# Reading a minibinder interface, substitution by substitution

The target is a plasmid stabilization protein from Bacteroidota.

Target sequence: MEKIIIYLPEVRIYFNDLMDVLFKQEYFGFMDSAEEYVLKIKSFIEENIATFPAKNTPVELQQYGEKYLTYKANEHTSWYIFFSQIEQNYFIKFITNNHTSLAAKLNIDY

Starting binder sequence: HASAKELRDLRAEKARINAKLNVVHNDYKAEQAKLEAEGDEKGLKANLQEYGRRAVPVQKEYDKYDAKIADAEARSQ

Modelled complex:
């Protein structure tokens, strides 16, 4: 059975905005590095979403989907990827990181 | 050896496909809001499945043109 990953438009916009921020703040020094950072997040989703035991989304955040994945990008930054699953379809509805006030509601990754 | 015309045409096609995605997204959001107001849990699930059914082929088409643009940009450098 093959999984299908569907990014909601807000998530597609978020990834584009993230690449732009990382490039403009000279985080990587050039666009290829910013693109590689976002690609690693997407690759993590593709490789793990069907097989890794996702955590249940807290009731306060259920609007973003029933489950979420945690991707630890480095020692300081973890990404939280919220999704809903219907059969083989995984709808990626929201993404944030541990530096946002919303992430505090996850109560795990301070 | 990508021409300026090639890149312009590819980007115009990607923009057209993105407009299709926006229609699918807007239809999804409008129906979601209605179903949430009605408390229709089965409807919310069905609406998400319909979004996926409509969005998947359009998203695949979008990604194909995105790749063509990246290849063309690499050839023009």
């Amino acid at each position: 059975m093959e999984k299908i990953i569907i990014y909601l438009p807000e998530v597609r916009i978020y990834f584009n905005d993230l690449m732009d921020v990382l490039f403009k703040q000279e985080y990587f020094g050039f666009m290829d590095s910013a693109e590689e950072y976002v690609l690693k997040i997407k690759s993590f989703i593709e490789e793990n979403i069907a097989t890794f035991p996702a955590k249940n989304t807290p009731v306060e955040l259920q609007q973003y989907g029933e489950k979420y994945l945690t991707y630890k990008a480095n020692e300081h930054t973890s990404w939280y990827i919220f999704f809903s699953q219907i059969e083989q379809n995984y709808f990626i509805k929201f993404i944030t990181n541990n530096h946002t006030s919303l992430a505090a509601k996850l109560n795990i990754d301070y | 050896h990508a021409s300026a015309k090639e890149l312009r045409d590819l980007r115009a096609e990607k923009a057209r496909i993105n407009a299709k995605l926006n229609v699918v997204h807007n239809d999804y959001k409008a129906e979601q809001a209605k179903l949430e107001a009605e408390g229709d849990e089965k409807g919310l699930k069905a609406n998400l499945q319909e979004y996926g059914r409509r969005a998947v082929p359009v998203q695949k088409e979008y990604d194909k043109y995105d790749a063509k643009i990246a290849d063309a940009e690499a050839r023009s450098q």

Every structure and binding outcome described here comes from computation, not experiment.

## The binder's two helices

The first variant is K14R, in binder helix 1, where Lys14 has no steady contact with the target. The substitution is predicted to be neutral, and the starting design remains the current lead. Arg14 finds no steady partner either, so in this pose the choice of positive side chain probably matters little.

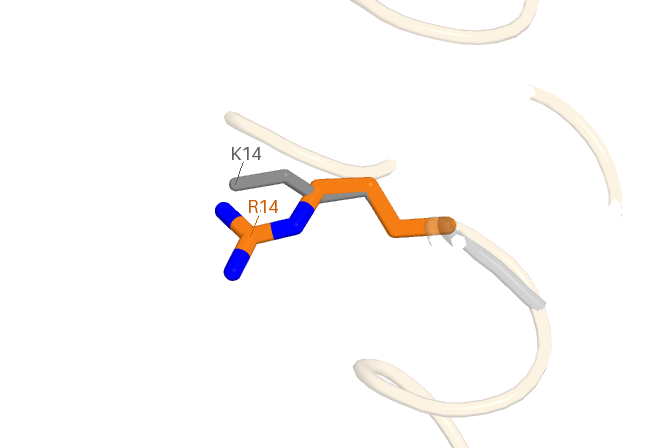
K14R with the old binder laid onto the new pose, the old side chain gray and the new one orange; target residues, blue in close-ups, are too distant to be drawn. Throughout, dashed lines are the polar contacts of just the one model drawn; the text goes by what most predictions agree on, which may be fewer bonds.

D63L replaces binder Asp63, a helix 2 residue that also lacks a steady target contact. It is predicted to be tolerated and is not kept. Leu63 stays unengaged, while binder Gln59 gains hydrogen bonds to the backbone of target Ile5 and Tyr7, and binder Lys29 loses its salt bridge to target Glu10. These changes may offset each other.

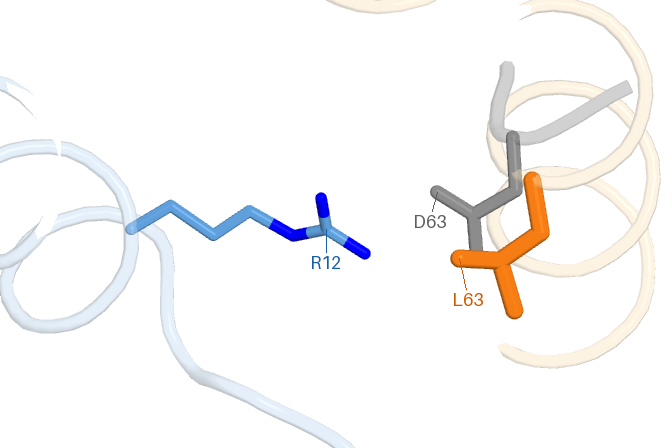
D63L, shown with target Arg12.

## Helix 2 opposite target Ile86 and Phe91

Binder Leu48 rests against target Phe91 and Lys93, and L48R gives it a longer, charged side chain. This variant is a far poorer predicted binder. No reliable bound arrangement emerges, so its contacts are unknown. Arginine plausibly spoils a nonpolar contact while bringing positive charge near the target lysine.

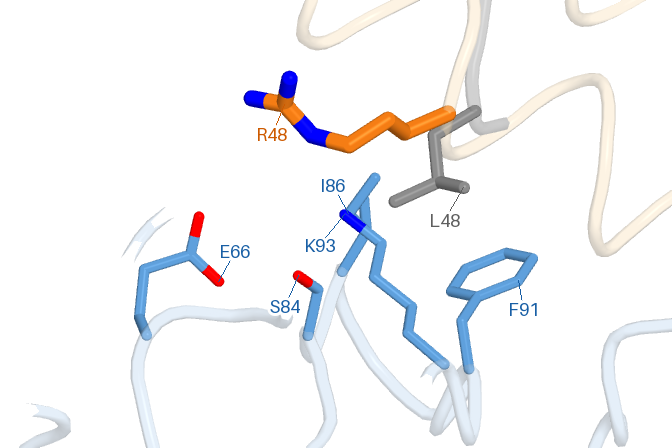
The L48R variant laid onto the earlier design's pose, with target Glu66, Ser84, Ile86, Phe91 and Lys93.

L48S puts a small polar residue in place of the same leucine, opposite target Phe91 and Lys93. The calculation strongly disfavors it, and again the binder cannot be placed with confidence. Serine is uncharged, so repulsion cannot explain both results. The likelier common cause is the loss of leucine's hydrophobic bulk.

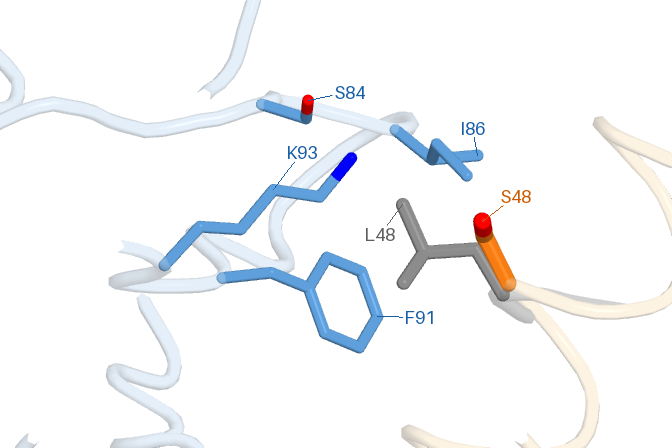
The L48S variant laid onto the earlier design's pose, with target Ser84, Ile86, Phe91 and Lys93.

One helical turn away, K45I replaces binder Lys45, which leans on target Ile86. The result is a far better predicted binder and becomes the current lead. Ile45 only grazes Ile86, but the pose shifts. Binder Lys14 now forms a salt bridge with target Glu35, binder Asn18 hydrogen-bonds to target Asn16, and binder Leu21 meets target Arg12. Meanwhile binder Leu48 and Gln49 lose contact with target Lys93 and Ile86, respectively. The gain seems to come from the repositioning, which engages more of helix 1, rather than from isoleucine's own contact.

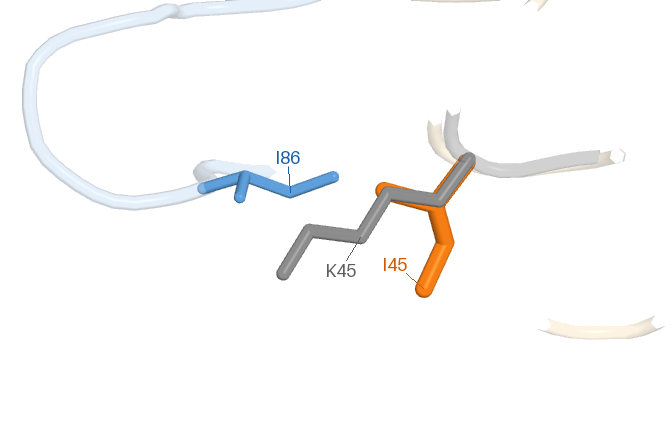
K45I and target Ile86, with the old binder laid onto the new pose.

## Helix 1 opposite target Arg12 and Glu35

L21F enlarges binder Leu21, which now lies against target Arg12. It is predicted to improve binding and joins K45I in the current lead. Phe21 keeps the same partner, and its aromatic face may suit arginine's flat, positively charged end better than leucine does.

Other contacts move too. Binder Arg11 gains a salt bridge to target Glu35, while binder Lys29 and Gln49 touch target Pro9 and Ile86, respectively. Hydrogen bonds disappear from binder Asn18 to target Asn16, and from binder Asn22 and His25 to target Arg12, so a design can give up polar contacts and still be favored.

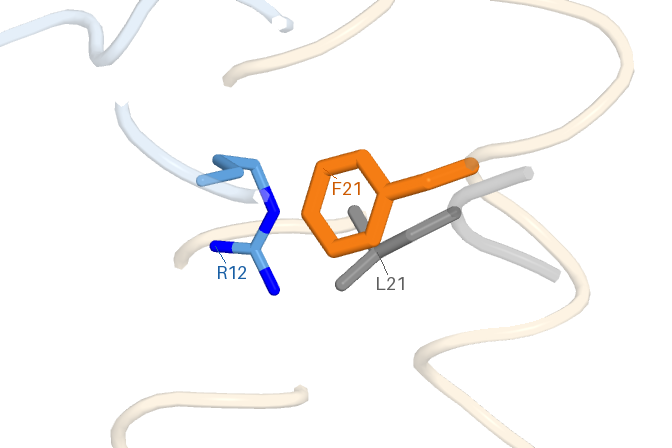
L21F, shown with target Arg12.

K14L makes binder Lys14, the salt-bridge partner of target Glu35, nonpolar. The substitution is predicted to be highly damaging. Leu14 holds no steady contact, and binder Arg11 also loses Glu35. Farther away, binder Gln59 trades its bonds to the backbone of target Ile5 and Tyr7 for a hydrogen bond to target Arg12. The charge pair may therefore help position the whole binder.

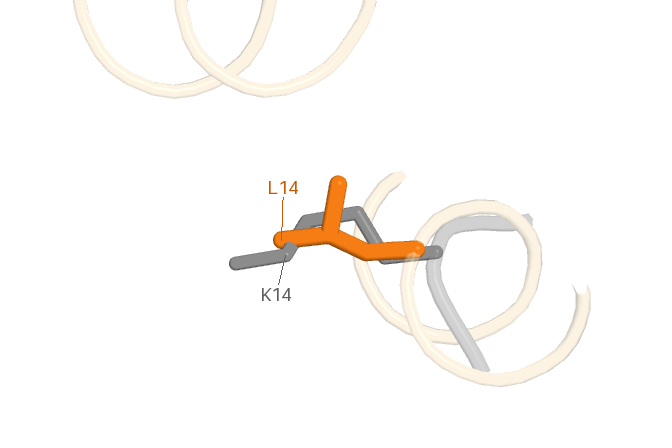
K14L with the old binder laid onto the new pose and no target residue near enough to draw.

K14Q offers target Glu35 a polar but uncharged side chain in place of that lysine. This too is a much poorer predicted binder. Gln14 has no lasting partner, and binder Arg11, Lys29 and Gln59 lose their respective links to target Glu35, Pro9 and the Ile5 backbone. Hydrogen-bonding ability alone apparently cannot replace lysine's charge and reach.

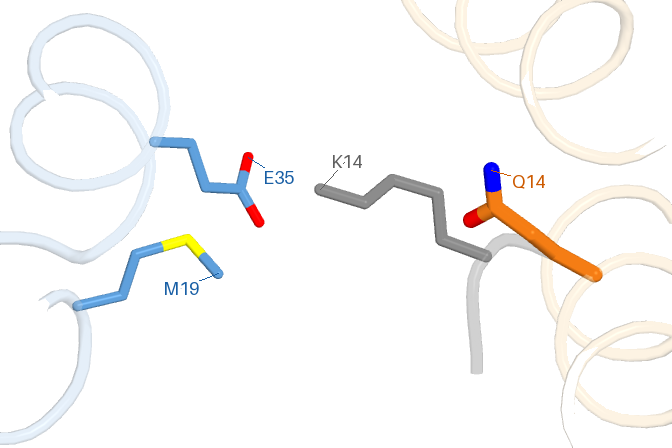
K14Q, shown with target Met19 and Glu35.

## Helix 2 along the target's N-terminal strand

Y51F removes the hydroxyl from binder Tyr51, which lies across target Ile6, Tyr7, Leu8 and Pro9 and hydrogen-bonds to the Tyr7 backbone. The change is predicted to impair binding. Phe51 retains Ile6, Leu8 and Pro9 but loses both interactions with Tyr7, suggesting that the hydroxyl helps fasten the ring to the strand.

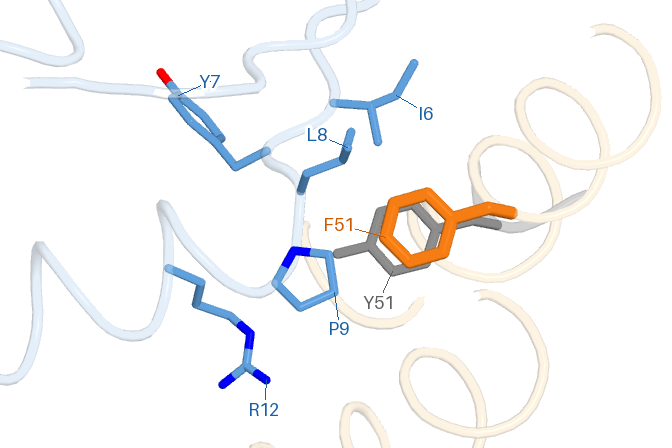
Y51F, shown with target Ile6, Tyr7, Leu8, Pro9 and Arg12.

Binder Val56 sits against target Ile4 and Ile6, and V56F adds bulk there. The predicted effect is neutral, so valine stays. Phe56 touches the same isoleucines. The site appears to have room for a ring but offers it no new partner.

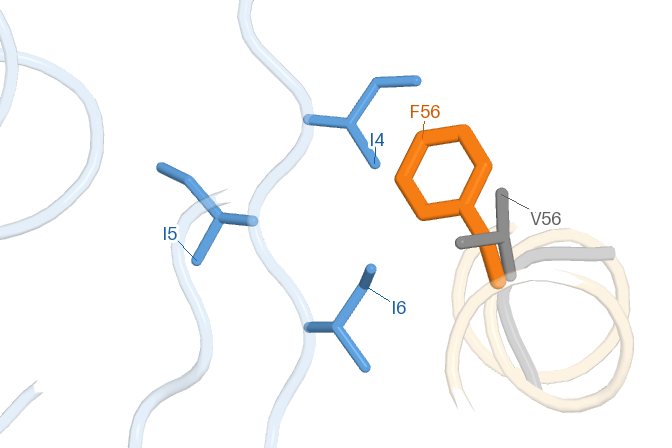
V56F, shown with target Ile4, Ile5 and Ile6.

Q59F replaces binder Gln59, which touches target Tyr7 and hydrogen-bonds to the backbone of target Ile5 and Tyr7. It is predicted to be strongly deleterious. Phe59 lies against target Arg12 instead, binder His25 loses its contact with that arginine, and binder Arg11 and Lys14 lose their salt bridges to target Glu35. A glutamine amide can both donate and accept hydrogen bonds along an exposed strand edge. A phenyl ring cannot match this, which probably unsettles the wider interface.

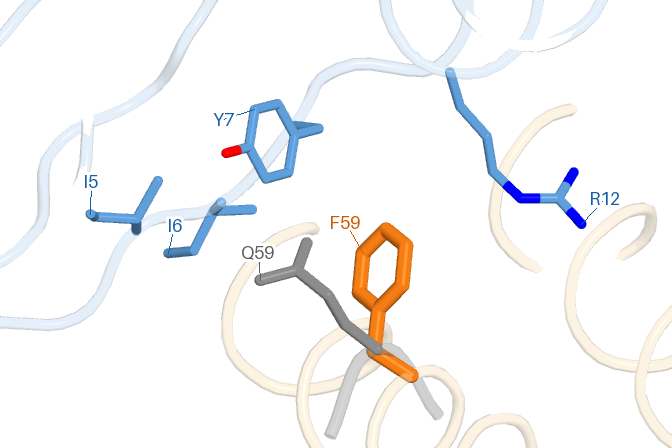
Q59F, shown with target Ile5, Ile6, Tyr7 and Arg12.

## The acidic patch around target Glu35

I69R places a positive charge on binder helix 2, where Ile69 only brushes target Glu35. It is predicted to be tolerated, with no real gain, and is not carried forward. Yet Arg69 forms salt bridges with target Glu35 and Glu36, lies against target Asp32 and Glu35, and hydrogen-bonds to the Asp32 backbone. Binder Lys29 also pairs with target Glu10, while binder Arg11 loses Glu35. One arginine may partly displace the other, but the contacts do not fully explain the unchanged outcome.

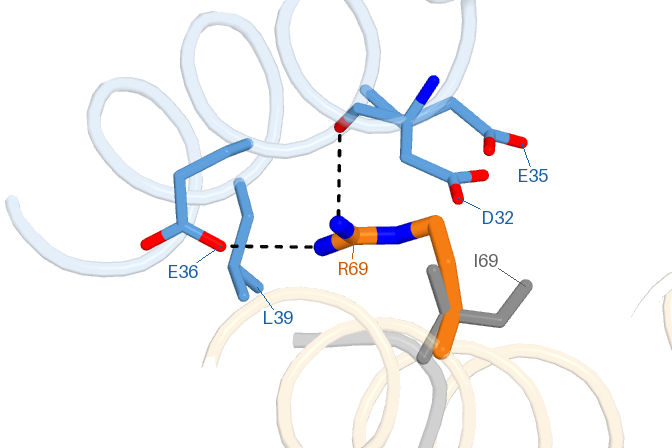
I69R, shown with target Asp32, Glu35, Glu36 and Leu39.

K14R now appears on the L21F+K45I background, where binder Lys14 pairs with target Glu35. The calculation favors it, and L21F+K45I+K14R becomes the current lead. Arg14 keeps the salt bridge and also lies against the glutamate, probably because its broad guanidinium group offers more surface. The same substitution is neutral in the starting design, where position 14 has no partner, so its value seems to depend on the pose.

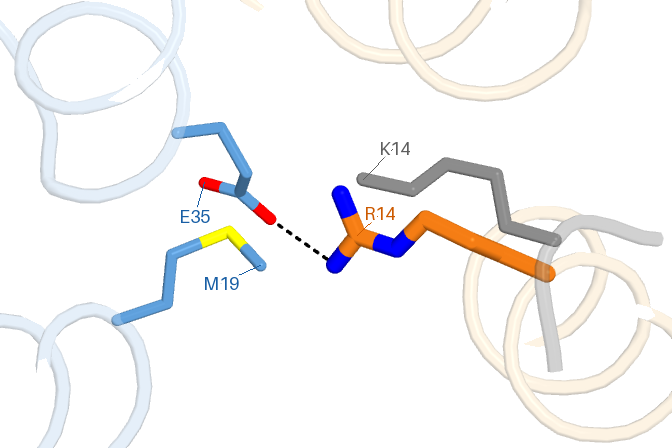
K14R, shown with target Met19 and Glu35.

## Across the interface, between the strand and the acidic patch

Q59F is applied to this new lead, in which binder Gln59 still bonds to the backbone of target Ile5 and Tyr7. It is again predicted to be very damaging. This time no dependable complex is modelled at all. The loss on both backgrounds supports a need for the amide's backbone hydrogen bonds.

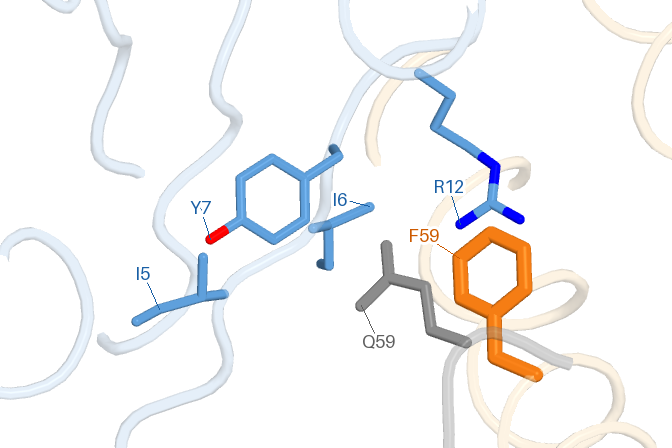
Q59F on the Arg14 background, shown with target Ile5, Ile6, Tyr7 and Arg12.

R14H exchanges binder Arg14, which rests on target Glu35 and forms a salt bridge with it, for histidine. The variant is strongly disfavored by the calculation. His14 makes no steady contact and the pose shifts: binder Arg11 loses Glu35, binder Tyr51 no longer lies against target Tyr7, and binder Gln59 loses its bond to the target Ile5 backbone. Shorter and mostly uncharged at neutral pH, histidine likely shares the shortcomings of leucine and glutamine here.

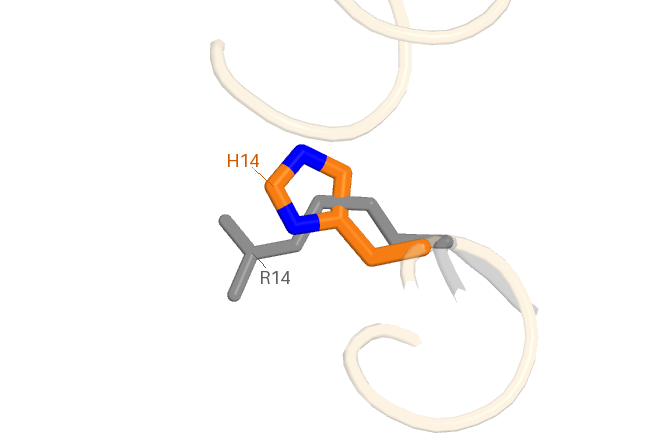
R14H with the old binder laid onto the new pose and no target residue within drawing range.

Y28H alters binder Tyr28, a helix 1 residue that covers target Leu8 and Pro9. It is predicted to impair binding severely. With no trustworthy pose to inspect, the reason is tentative, but a smaller, more polar ring may cover this nonpolar spot poorly.

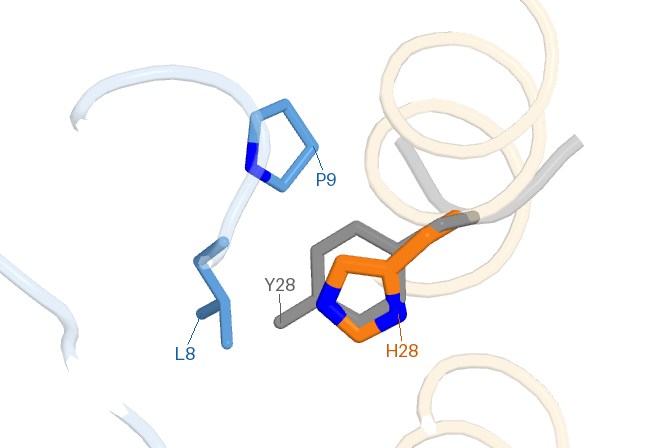
The Y28H variant laid onto the earlier design's pose, with target Leu8 and Pro9.

## The interface as a whole

The best design overall is K14R+L21F+K45I, a far better predicted binder than the starting design, with a confidently modelled interface.

Final binder sequence: HASAKELRDLRAERARINAKFNVVHNDYKAEQAKLEAEGDEKGLIANLQEYGRRAVPVQKEYDKYDAKIADAEARSQ

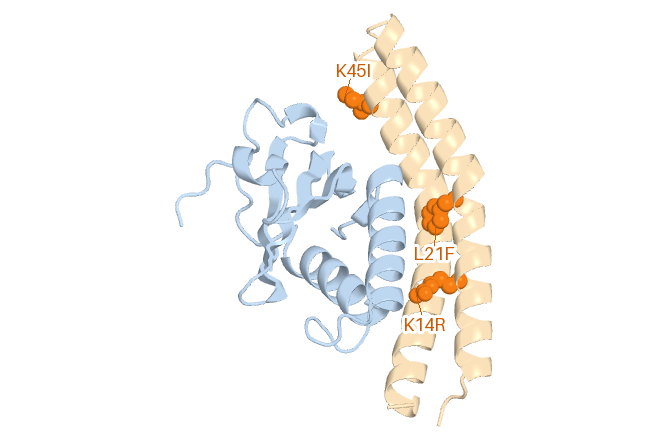
The final complex, with the target pale blue, the binder pale orange and the side chains that differ from the start as orange spheres.

Around the target's N-terminal strand and the loop after it, the predictions favor nonpolar coverage combined with backbone hydrogen bonds. Binder Tyr28 covers target Leu8 and Pro9, binder Leu48 meets target Leu8 and Phe91, and either valine or phenylalanine at binder position 56 suits target Ile4 and Ile6. The binder's Tyr51 hydroxyl and Gln59 amide supply the bonds to the strand.

Elsewhere, the calculation prefers a long positive side chain at binder position 14 for target Glu35, with arginine ahead of lysine, and an aromatic ring at binder position 21 against target Arg12. It favors isoleucine over lysine at binder position 45, apparently for the pose that results. The final model also has binder Asp66 paired with target Lys42, and binder Glu73 bonded to target Ser33 near the like charge of Glu35, but no variant tests these positions.

The predictions argue against shorter, uncharged residues at binder position 14, polar or charged ones at 48, histidine at 28, and phenylalanine in place of the backbone-bonding residues at 51 and 59. They also give no reward for an extra arginine at 69, however well connected it looks.